# Shaping a minibinder against a DUF2383 protein

The target is a DUF2383 domain-containing protein from Salibacterium salarium.

Target sequence: MLSSTYQDVVEGVLALVERLEKAEQQFLQNYKEFLQTVEEGIGSVAYFYREGFEENGDRLFTQMMEGFDPISSDNMTMLYLFSQKKELGSEMQVFHEKVEKAKKIEELSSIEEKMEQLTSEFMPAFQRWKILVDNVAE

Starting binder: MSAKSEAKEKRLKRASDFLENLEKIERRMASGFIPGDEDSGEEVADAFRDLARRFREDLEEVADDDDDD

Backbone model:
């Protein structure tokens, strides 16, 4: 092993590790902001339902839930970040099952049932997941 | 300011904050994905761009029904 060649390989690996660590930090920050944005959007869904704008509420909620599709529990980056701990990976799966159920909100027969799904089933699961994500150390 | 006016202002602020954050997410979600997963970031950004456009249309559609009586 040549000392100079070994030093070049080590420096290359350390630079790669640093780039990966920065990417992970950036994704985690972006994902936290994504969840905060979803929470704000739910306020507008609730407004549409409360005011009787049922179709607008359905459309907004369904589109927001579809926003999870490219960053679902099967996504490579999501698995890399959140499945390193078994408990956190399990919580991620439970939340995304709730997202999939939430996509069917327009199949409910009344605004009252839709508000119940939103406030009593989706929001508690969403808030639990958001808290877990917010507590992930960098 | 009356209770109705305060509620309307709060709602408009929430809608404005949501739109601003959708635009921020659009700009930022293309990054931070691990190698081989970069397309997922673009898919999220595109979805949120479409969401912001639709939400603006929805707000315009319902705006007159939201009069401050």
């Amino acid at each position: 092993m040549l000392s100079s060649t070994y030093q070049d390989v080590v420096e290359g690996v350390l630079a790669l590790v640093e780039r990966l660590e920065k990417a992970e930090q950036q994704f985690l920050q972006n994902y936290k902001e994504f969840l905060q944005t979803v929470e704000e959007g739910i306020g507008s869904v609730a407004y549409f339902y409360r005011e009787g704008f049922e179709e607008n509420g359905d459309r907004l909620f369904t589109q927001m839930m579809e926003g999870f599709d490219p960053i679902s529990s099967d996504n490579m980056t999501m698995l890399y970040l959140f499945s390193q701990k078994k408990e956190l990976g399990s919580e991620m799966q439970v939340f995304h099952e709730k997202v999939e159920k939430a996509k069917k909100i327009e199949e409910l027969s009344s605004i009252e049932e839709k508000m119940e799904q939103l406030t009593s089933e989706f929001m508690p699961a969403f808030q639990r997941w958001k808290i877990l994500v917010d507590n992930v150390a960098e | 300011m009356s209770a109705k006016s305060e509620a309307k202002e709060k709602r408009l602020k929430r809608a404005s904050d949501f739109l601003e954050n959708l635009e921020k997410i659009e700009r930022r979600m293309a990054s931070g994905f691990i190698p081989g997963d970069e397309d997922s970031g673009e898919e999220v950004a595109d979805a949120f761009r479409d969401l912001a456009r639709r939400f603006r249309e929805d707000l315009e559609e319902v705006a007159d029904d939201d009069d401050d009586d």

Every structure here is a prediction, and changes in binding are judged by a computed score, with no laboratory measurement behind them.

## The binder's loop and second helix

What does Gly32Leu/Phe33Met do where the first helix runs into the loop? It ranks far worse than the parent sequence, here the starting binder. Gly32 only grazes the target, while Phe33 rests against target Phe27, Ile71 and Thr77. The variant has no reliable predicted placement. Losing the aromatic ring or the flexibility of glycine could each be responsible.

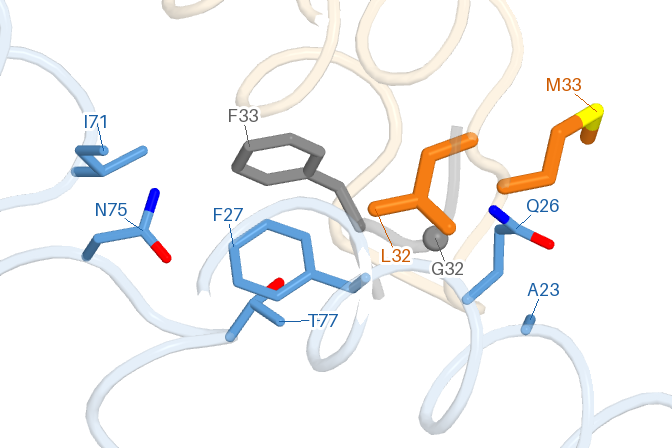
Gly32Leu/Phe33Met near target Phe27, Ile71 and Thr77, with old side chains gray, new ones orange and target residues blue. Each close-up shows one of several predicted models, with close polar atoms joined by dashes; the discussion ignores those that don't recur across predictions.

Does Asp58Glu, in the second helix, matter? The ranking is essentially unchanged. Both acids lie against target Phe48, hydrogen-bond to target Asn56 and form a salt bridge with target Arg59, so the site seems to tolerate either length. Asp58 stays.

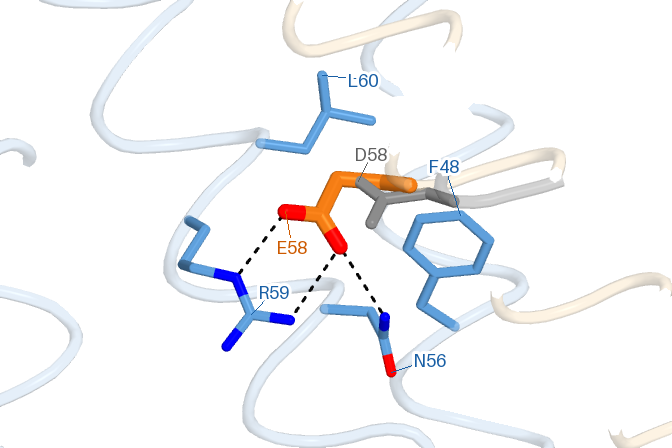
Asp58Glu beside target Phe48, Asn56 and Arg59.

How does Pro35Leu/Val62Lys fare? It is far inferior by the score. In the parent, the loop's Pro35 touches target Leu20, and Val62 meets target Phe48 and Phe53. The variant cannot be docked with confidence, perhaps because the loop loses a rigid proline, or because a charge now faces aromatic rings.

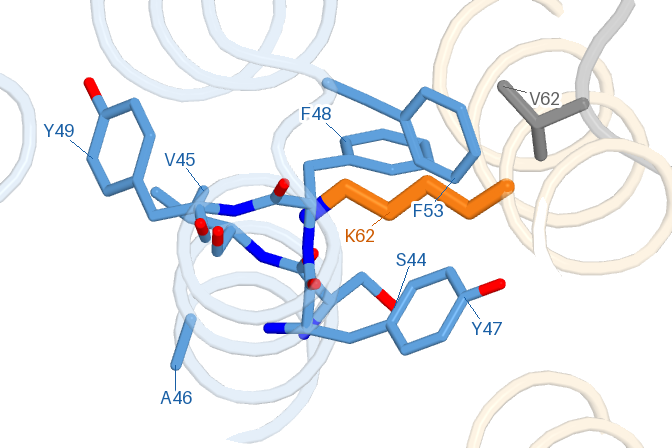
Val62Lys, superposed on the earlier pose, near target Tyr47, Phe48 and Phe53.

## The first helix

What comes of Glu26Thr/Ala30Val, late in the first helix? The pair ranks better and becomes the parent sequence. Glu26 had no consistent partner and Thr26 just brushes target Phe34, while neither residue at binder position 30 holds a contact.

The binder does settle differently. Its Lys8 now reaches target Phe53 and makes a backbone hydrogen bond with target Tyr47, and its Arg11 meets target Phe48. Meanwhile binder Phe18 leaves target Thr37 and Met64. The benefit may be indirect, and neither mutation can be credited alone.

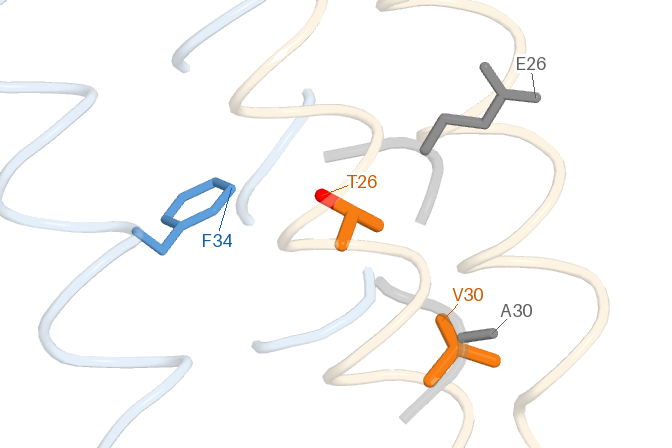
Glu26Thr/Ala30Val near target Phe34, with the old binder superposed on the new pose.

Can the first helix take a polar side chain through Ile25Gln? It ranks about level with the parent. Isoleucine lies against target Asn30, Glu33 and Phe34. Glutamine gives up Asn30 but hydrogen-bonds to target Thr37, while binder Phe33 slips off target Pro70 and Ile71. Gains and losses may cancel, and Ile25 is kept.

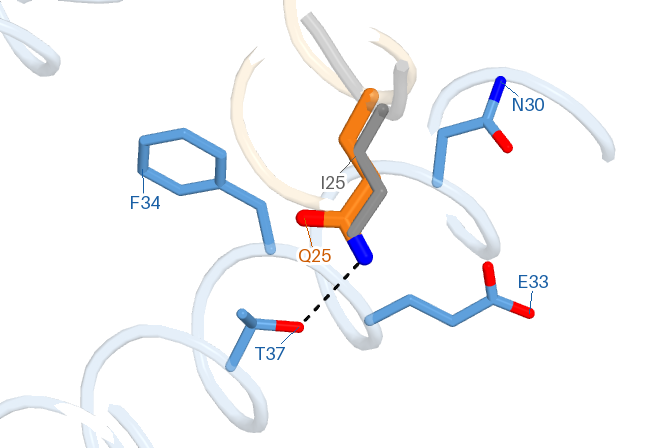
Ile25Gln among target Asn30, Glu33, Phe34 and Thr37.

And Ala7Trp/Leu22His? This variant ranks far worse. Ala7 only skims target Tyr47, but Leu22 nestles among target Phe34, Thr37 and Met64. No trustworthy complex emerges. A polar histidine plausibly suits that largely greasy patch poorly, though the bulky tryptophan could also be at fault.

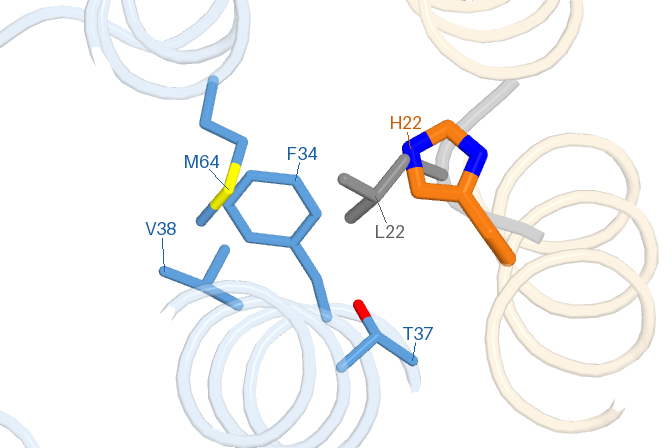
Leu22His near target Phe34, Thr37, Val38 and Met64.

## Where the two helices face the target

What happens with Arg27Lys/Phe55Leu, a mutation in each helix? By the score, it is far inferior. Neither basic residue at binder position 27 engages the target. Phe55, however, spans target Phe48, Asn56 and Leu60, and leucine reaches only Leu60. The binder also moves, losing the contacts Lys8 and Arg11 had gained. The missing ring is the likelier cause, though it is not tested alone.

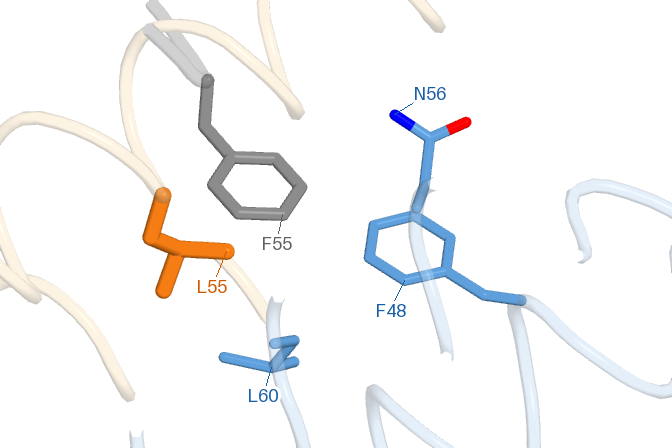
Phe55Leu beside target Phe48, Asn56 and Leu60.

Does a larger side chain in the second helix, Ala47Ile, change anything? The ranking hardly moves. Alanine makes only glancing contact with target Gln63, whereas isoleucine lies across target Glu66, Gly67 and Pro70. The binder shifts and again gives up those Lys8 and Arg11 contacts, which may offset the added packing. Ala47 remains.

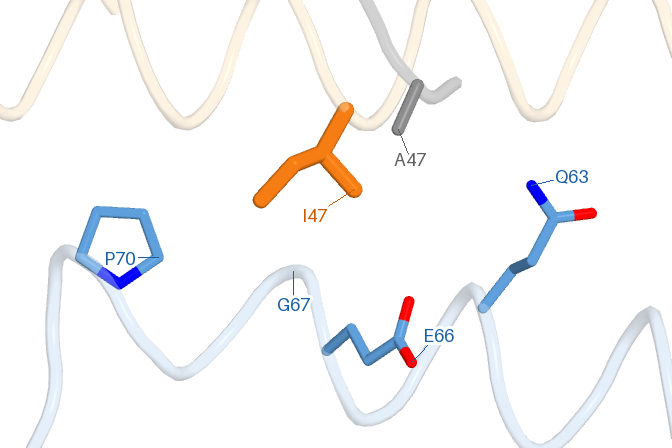
Ala47Ile near target Gln63, Glu66, Gly67 and Pro70.

How do the aromatic rings of Ala7Tyr/Ala15Phe do in the first helix? They rank worse. Tyr7 leans on target Tyr47, and Phe15 adds target Leu60 to the Phe48 contact that alanine already made. Yet the binder is displaced, with its Lys8 leaving target Tyr47 and Phe53. The extra bulk may prevent the helix from sitting as it did.

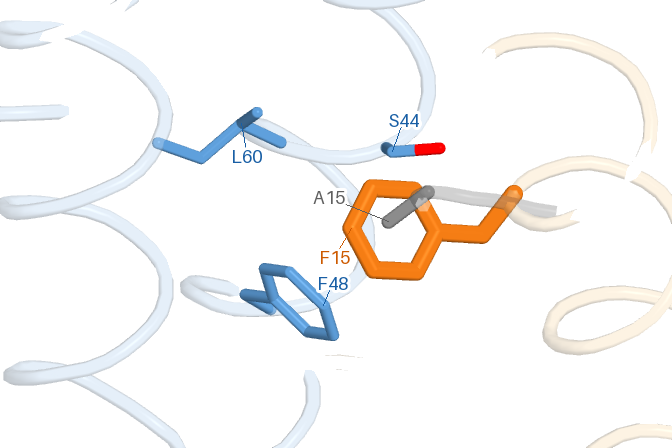
Ala15Phe near target Ser44, Phe48 and Leu60.

Is Leu12Ile, in the same stretch, any different from the parent? The two rank about the same. Either isomer touches target Phe48, so nonpolar character may count for more than branching here. Far away, binder Ile34 loses its hold on target Met76 and Thr77. Leu12 is retained.

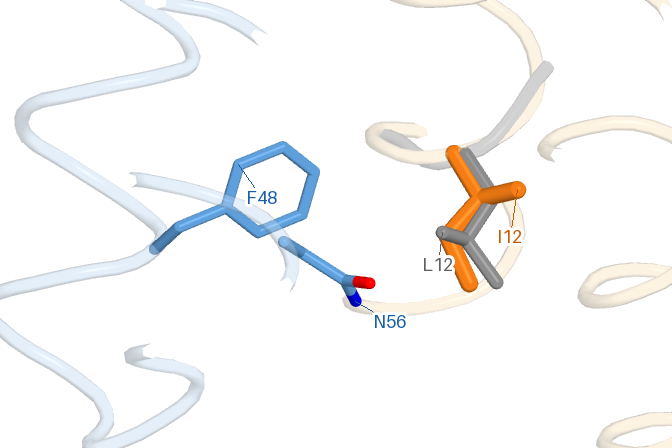
Leu12Ile beside target Phe48 and Asn56.

## The middle of the interface

What if Phe18Lys/Leu22Arg puts positive charges midway along the first helix? The result ranks far worse. The parent's Phe18 covers target Glu40, Gly41 and Ser44, next to Leu22 and its mostly nonpolar patch. Although Glu40 offers an opposite charge, the variant finds no convincing binding mode. Burying charged groups is probably costly here, consistent with the earlier variant carrying histidine at binder position 22.

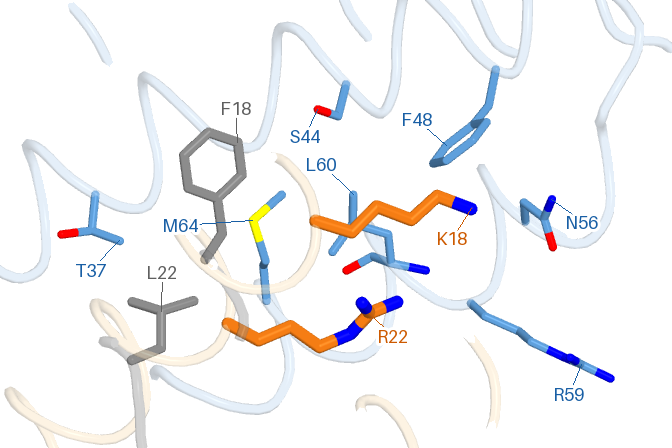
Phe18Lys/Leu22Arg, superposed on the earlier pose, near target Thr37, Ser44, Leu60 and Met64.

How does the second helix respond to Val44Thr/Phe48Ile? The variant is far inferior to its parent by the score. Val44 touches target Gly67 and Pro70, and threonine keeps only Pro70. Binder Phe48 reaches target Phe34, Gln63, Met64 and Gly67, whereas isoleucine scarcely reaches Gly67. Glycine leaves room on a helix surface for a broad ring, and emptying that space probably explains much of the drop, though threonine may contribute.

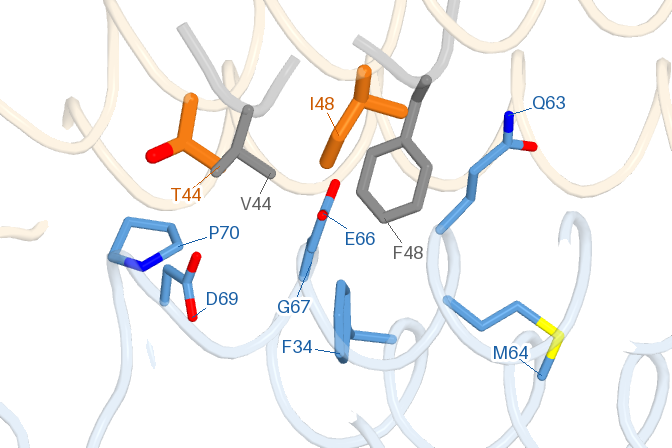
Val44Thr/Phe48Ile facing target Phe34, Gln63, Met64, Gly67 and Pro70.

## Along the first helix

Where does Asn21His/Ile25Trp land? It ranks worse than the parent sequence. Asn21 merely grazes target Thr37, while histidine hydrogen-bonds to target Glu40. Trp25 keeps isoleucine's neighbors and adds a hydrogen bond to the backbone of target Asn30. But the binder repositions, and its Lys8 and Arg11 lose contacts around target Phe48. New hydrogen bonds do not guarantee a better prediction.

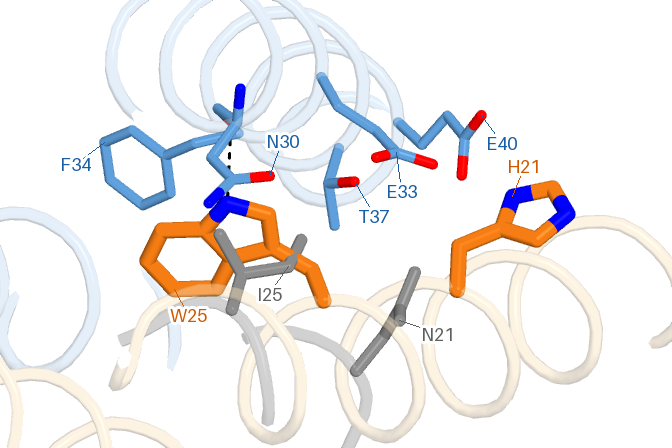
Asn21His/Ile25Trp near target Asn30, Glu33, Phe34 and Glu40.

What about Ala15Arg/Leu19Phe, a turn apart on this helix? This pair is inferior by the score. Arg15 trades alanine's contact with target Phe48 for a hydrogen bond to target Tyr47. Leu19 touched target Leu60, but Phe19 finds no lasting partner, and the binder sits differently. Both variants that enlarge binder Ala15 rank worse, hinting at limited room, although each carries another mutation.

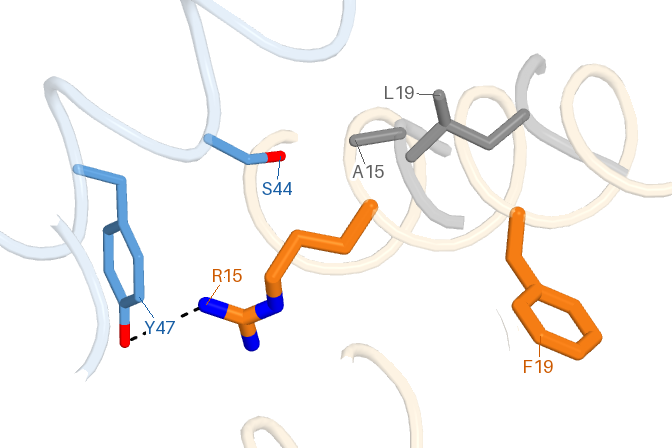
Ala15Arg/Leu19Phe near target Ser44 and Tyr47, with the old binder superposed on the new pose.

Does Ile25Leu, a swap between isomers, register? It does, ranking worse. Leucine meets the same target Asn30, Glu33 and Phe34, so the local contacts do not explain the result. The binder shifts and sheds the Lys8 and Arg11 contacts gained earlier. Since glutamine was tolerated, greasiness alone does not seem to decide this position.

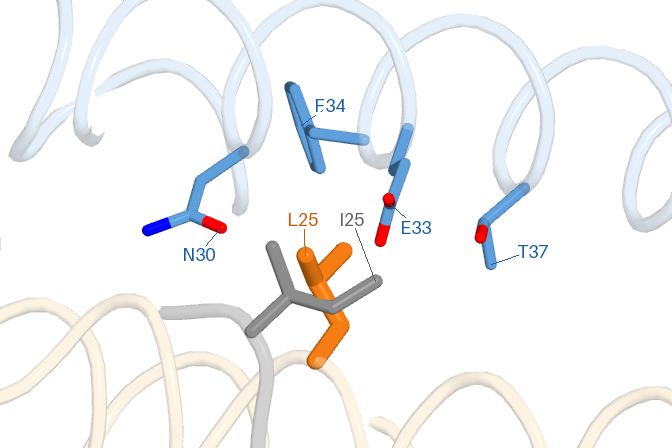
Ile25Leu among target Asn30, Glu33, Phe34 and Thr37.

What follows from Phe18Trp/Gly41Asn, which enlarges a residue in each helix? It ranks far worse. Trp18 leaves target Glu40 and Ser44 for Thr37 and Met64, keeping Gly41 and hydrogen-bonding to the Thr37 backbone. Binder Asn41, like the glycine before it, only skims target Pro70. Binder Phe33 comes away from target Pro70 and Ile71, so crowding from either mutation may be disturbing the loop.

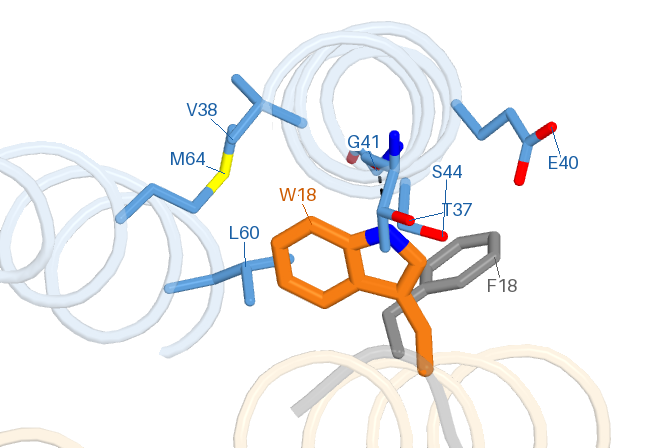
Phe18Trp near target Thr37, Glu40, Gly41 and Met64.

How does Leu19Phe/Arg28Asn compare? It is far inferior by the score. The parent's Arg28 hydrogen-bonds to target Asn30 and forms a salt bridge with target Glu33, and its Leu19 touches target Leu60. The variant's placement is too uncertain to read. Short, neutral asparagine cannot make that salt bridge, but Phe19 also appeared in an earlier inferior variant and may share the blame.

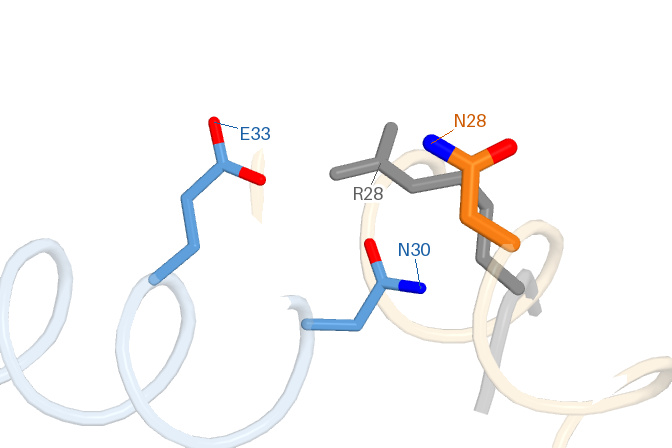
Arg28Asn beside target Asn30 and Glu33.

What does Phe18Ile do on its own? It ranks better, and is carried forward as the parent sequence. Isoleucine stays against target Glu40 and Gly41, drops the ring's contact with target Ser44 and gains no new partner. A compact nonpolar side chain may simply fit this shallow spot more comfortably, which also agrees with the outcomes of the lysine and tryptophan variants.

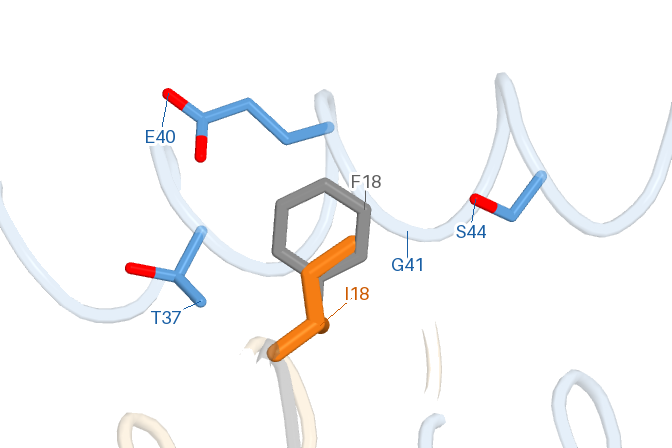
Phe18Ile near target Thr37, Glu40, Gly41 and Ser44.

Does Lys8His, near the start of the helix, alter the ranking? Not appreciably. Histidine still touches target Phe53 but lacks the backbone hydrogen bond with target Tyr47, while binder Ile34 picks up target Tyr80. That hydrogen bond therefore looks dispensable by itself. Lys8 stays.

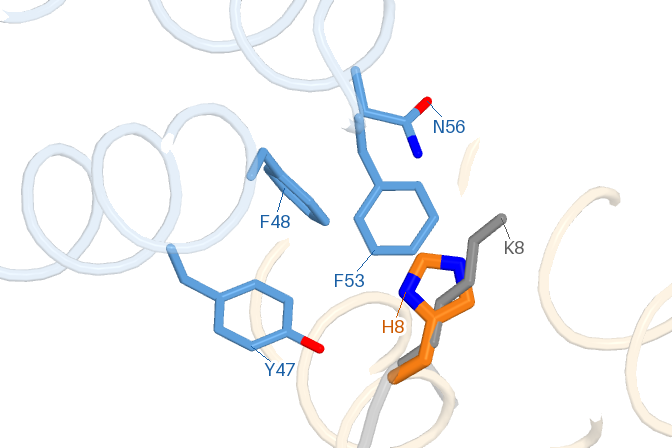
Lys8His near target Tyr47, Phe48 and Phe53.

## What this target wants from a binder

The best design carries Phe18Ile/Glu26Thr/Ala30Val. It ranks far better than the starting binder, and its interface is predicted with confidence.

Final binder: MSAKSEAKEKRLKRASDILENLEKITRRMVSGFIPGDEDSGEEVADAFRDLARRFREDLEEVADDDDDD

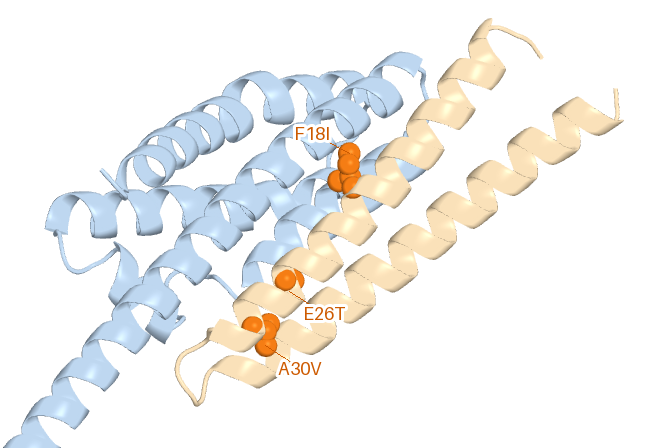
The final complex, with the target pale blue, the binder pale orange and side chains that differ from the start as orange spheres.

The predictions favor a nonpolar center, with binder Leu22 against target Phe34 and Met64, Leu19 against target Leu60, and a compact Ile18 over target Gly41. They also favor keeping the binder's aromatic rings: Phe33 by target Phe27 and Ile71, Phe48 over target Met64 and Gly67, and Phe55 by target Phe48 and Leu60. Support for the rings and both leucines comes from paired mutations, so their individual importance is inferred.

Around that center, the modelled interface pairs binder Arg28 with target Glu33, Arg14 with target Glu40 and Asp37 with target Asn75. Binder Thr26 and Val30 are favored together, in a pose that brings Lys8 and Arg11 against target Tyr47, Phe48 and Phe53. Binder positions 8, 12, 47 and 58 each tolerate the substitution tried, and position 25 does about as well with glutamine as with isoleucine, but worse with leucine.

The predictions argue against charges at binder positions 18 and 22, extra bulk at 7, 15 and 19, and trimming the rings at 33, 48 and 55. Added contacts repeatedly fail to lift the ranking when the binder shifts, so each mutation is best judged by what happens across the whole interface.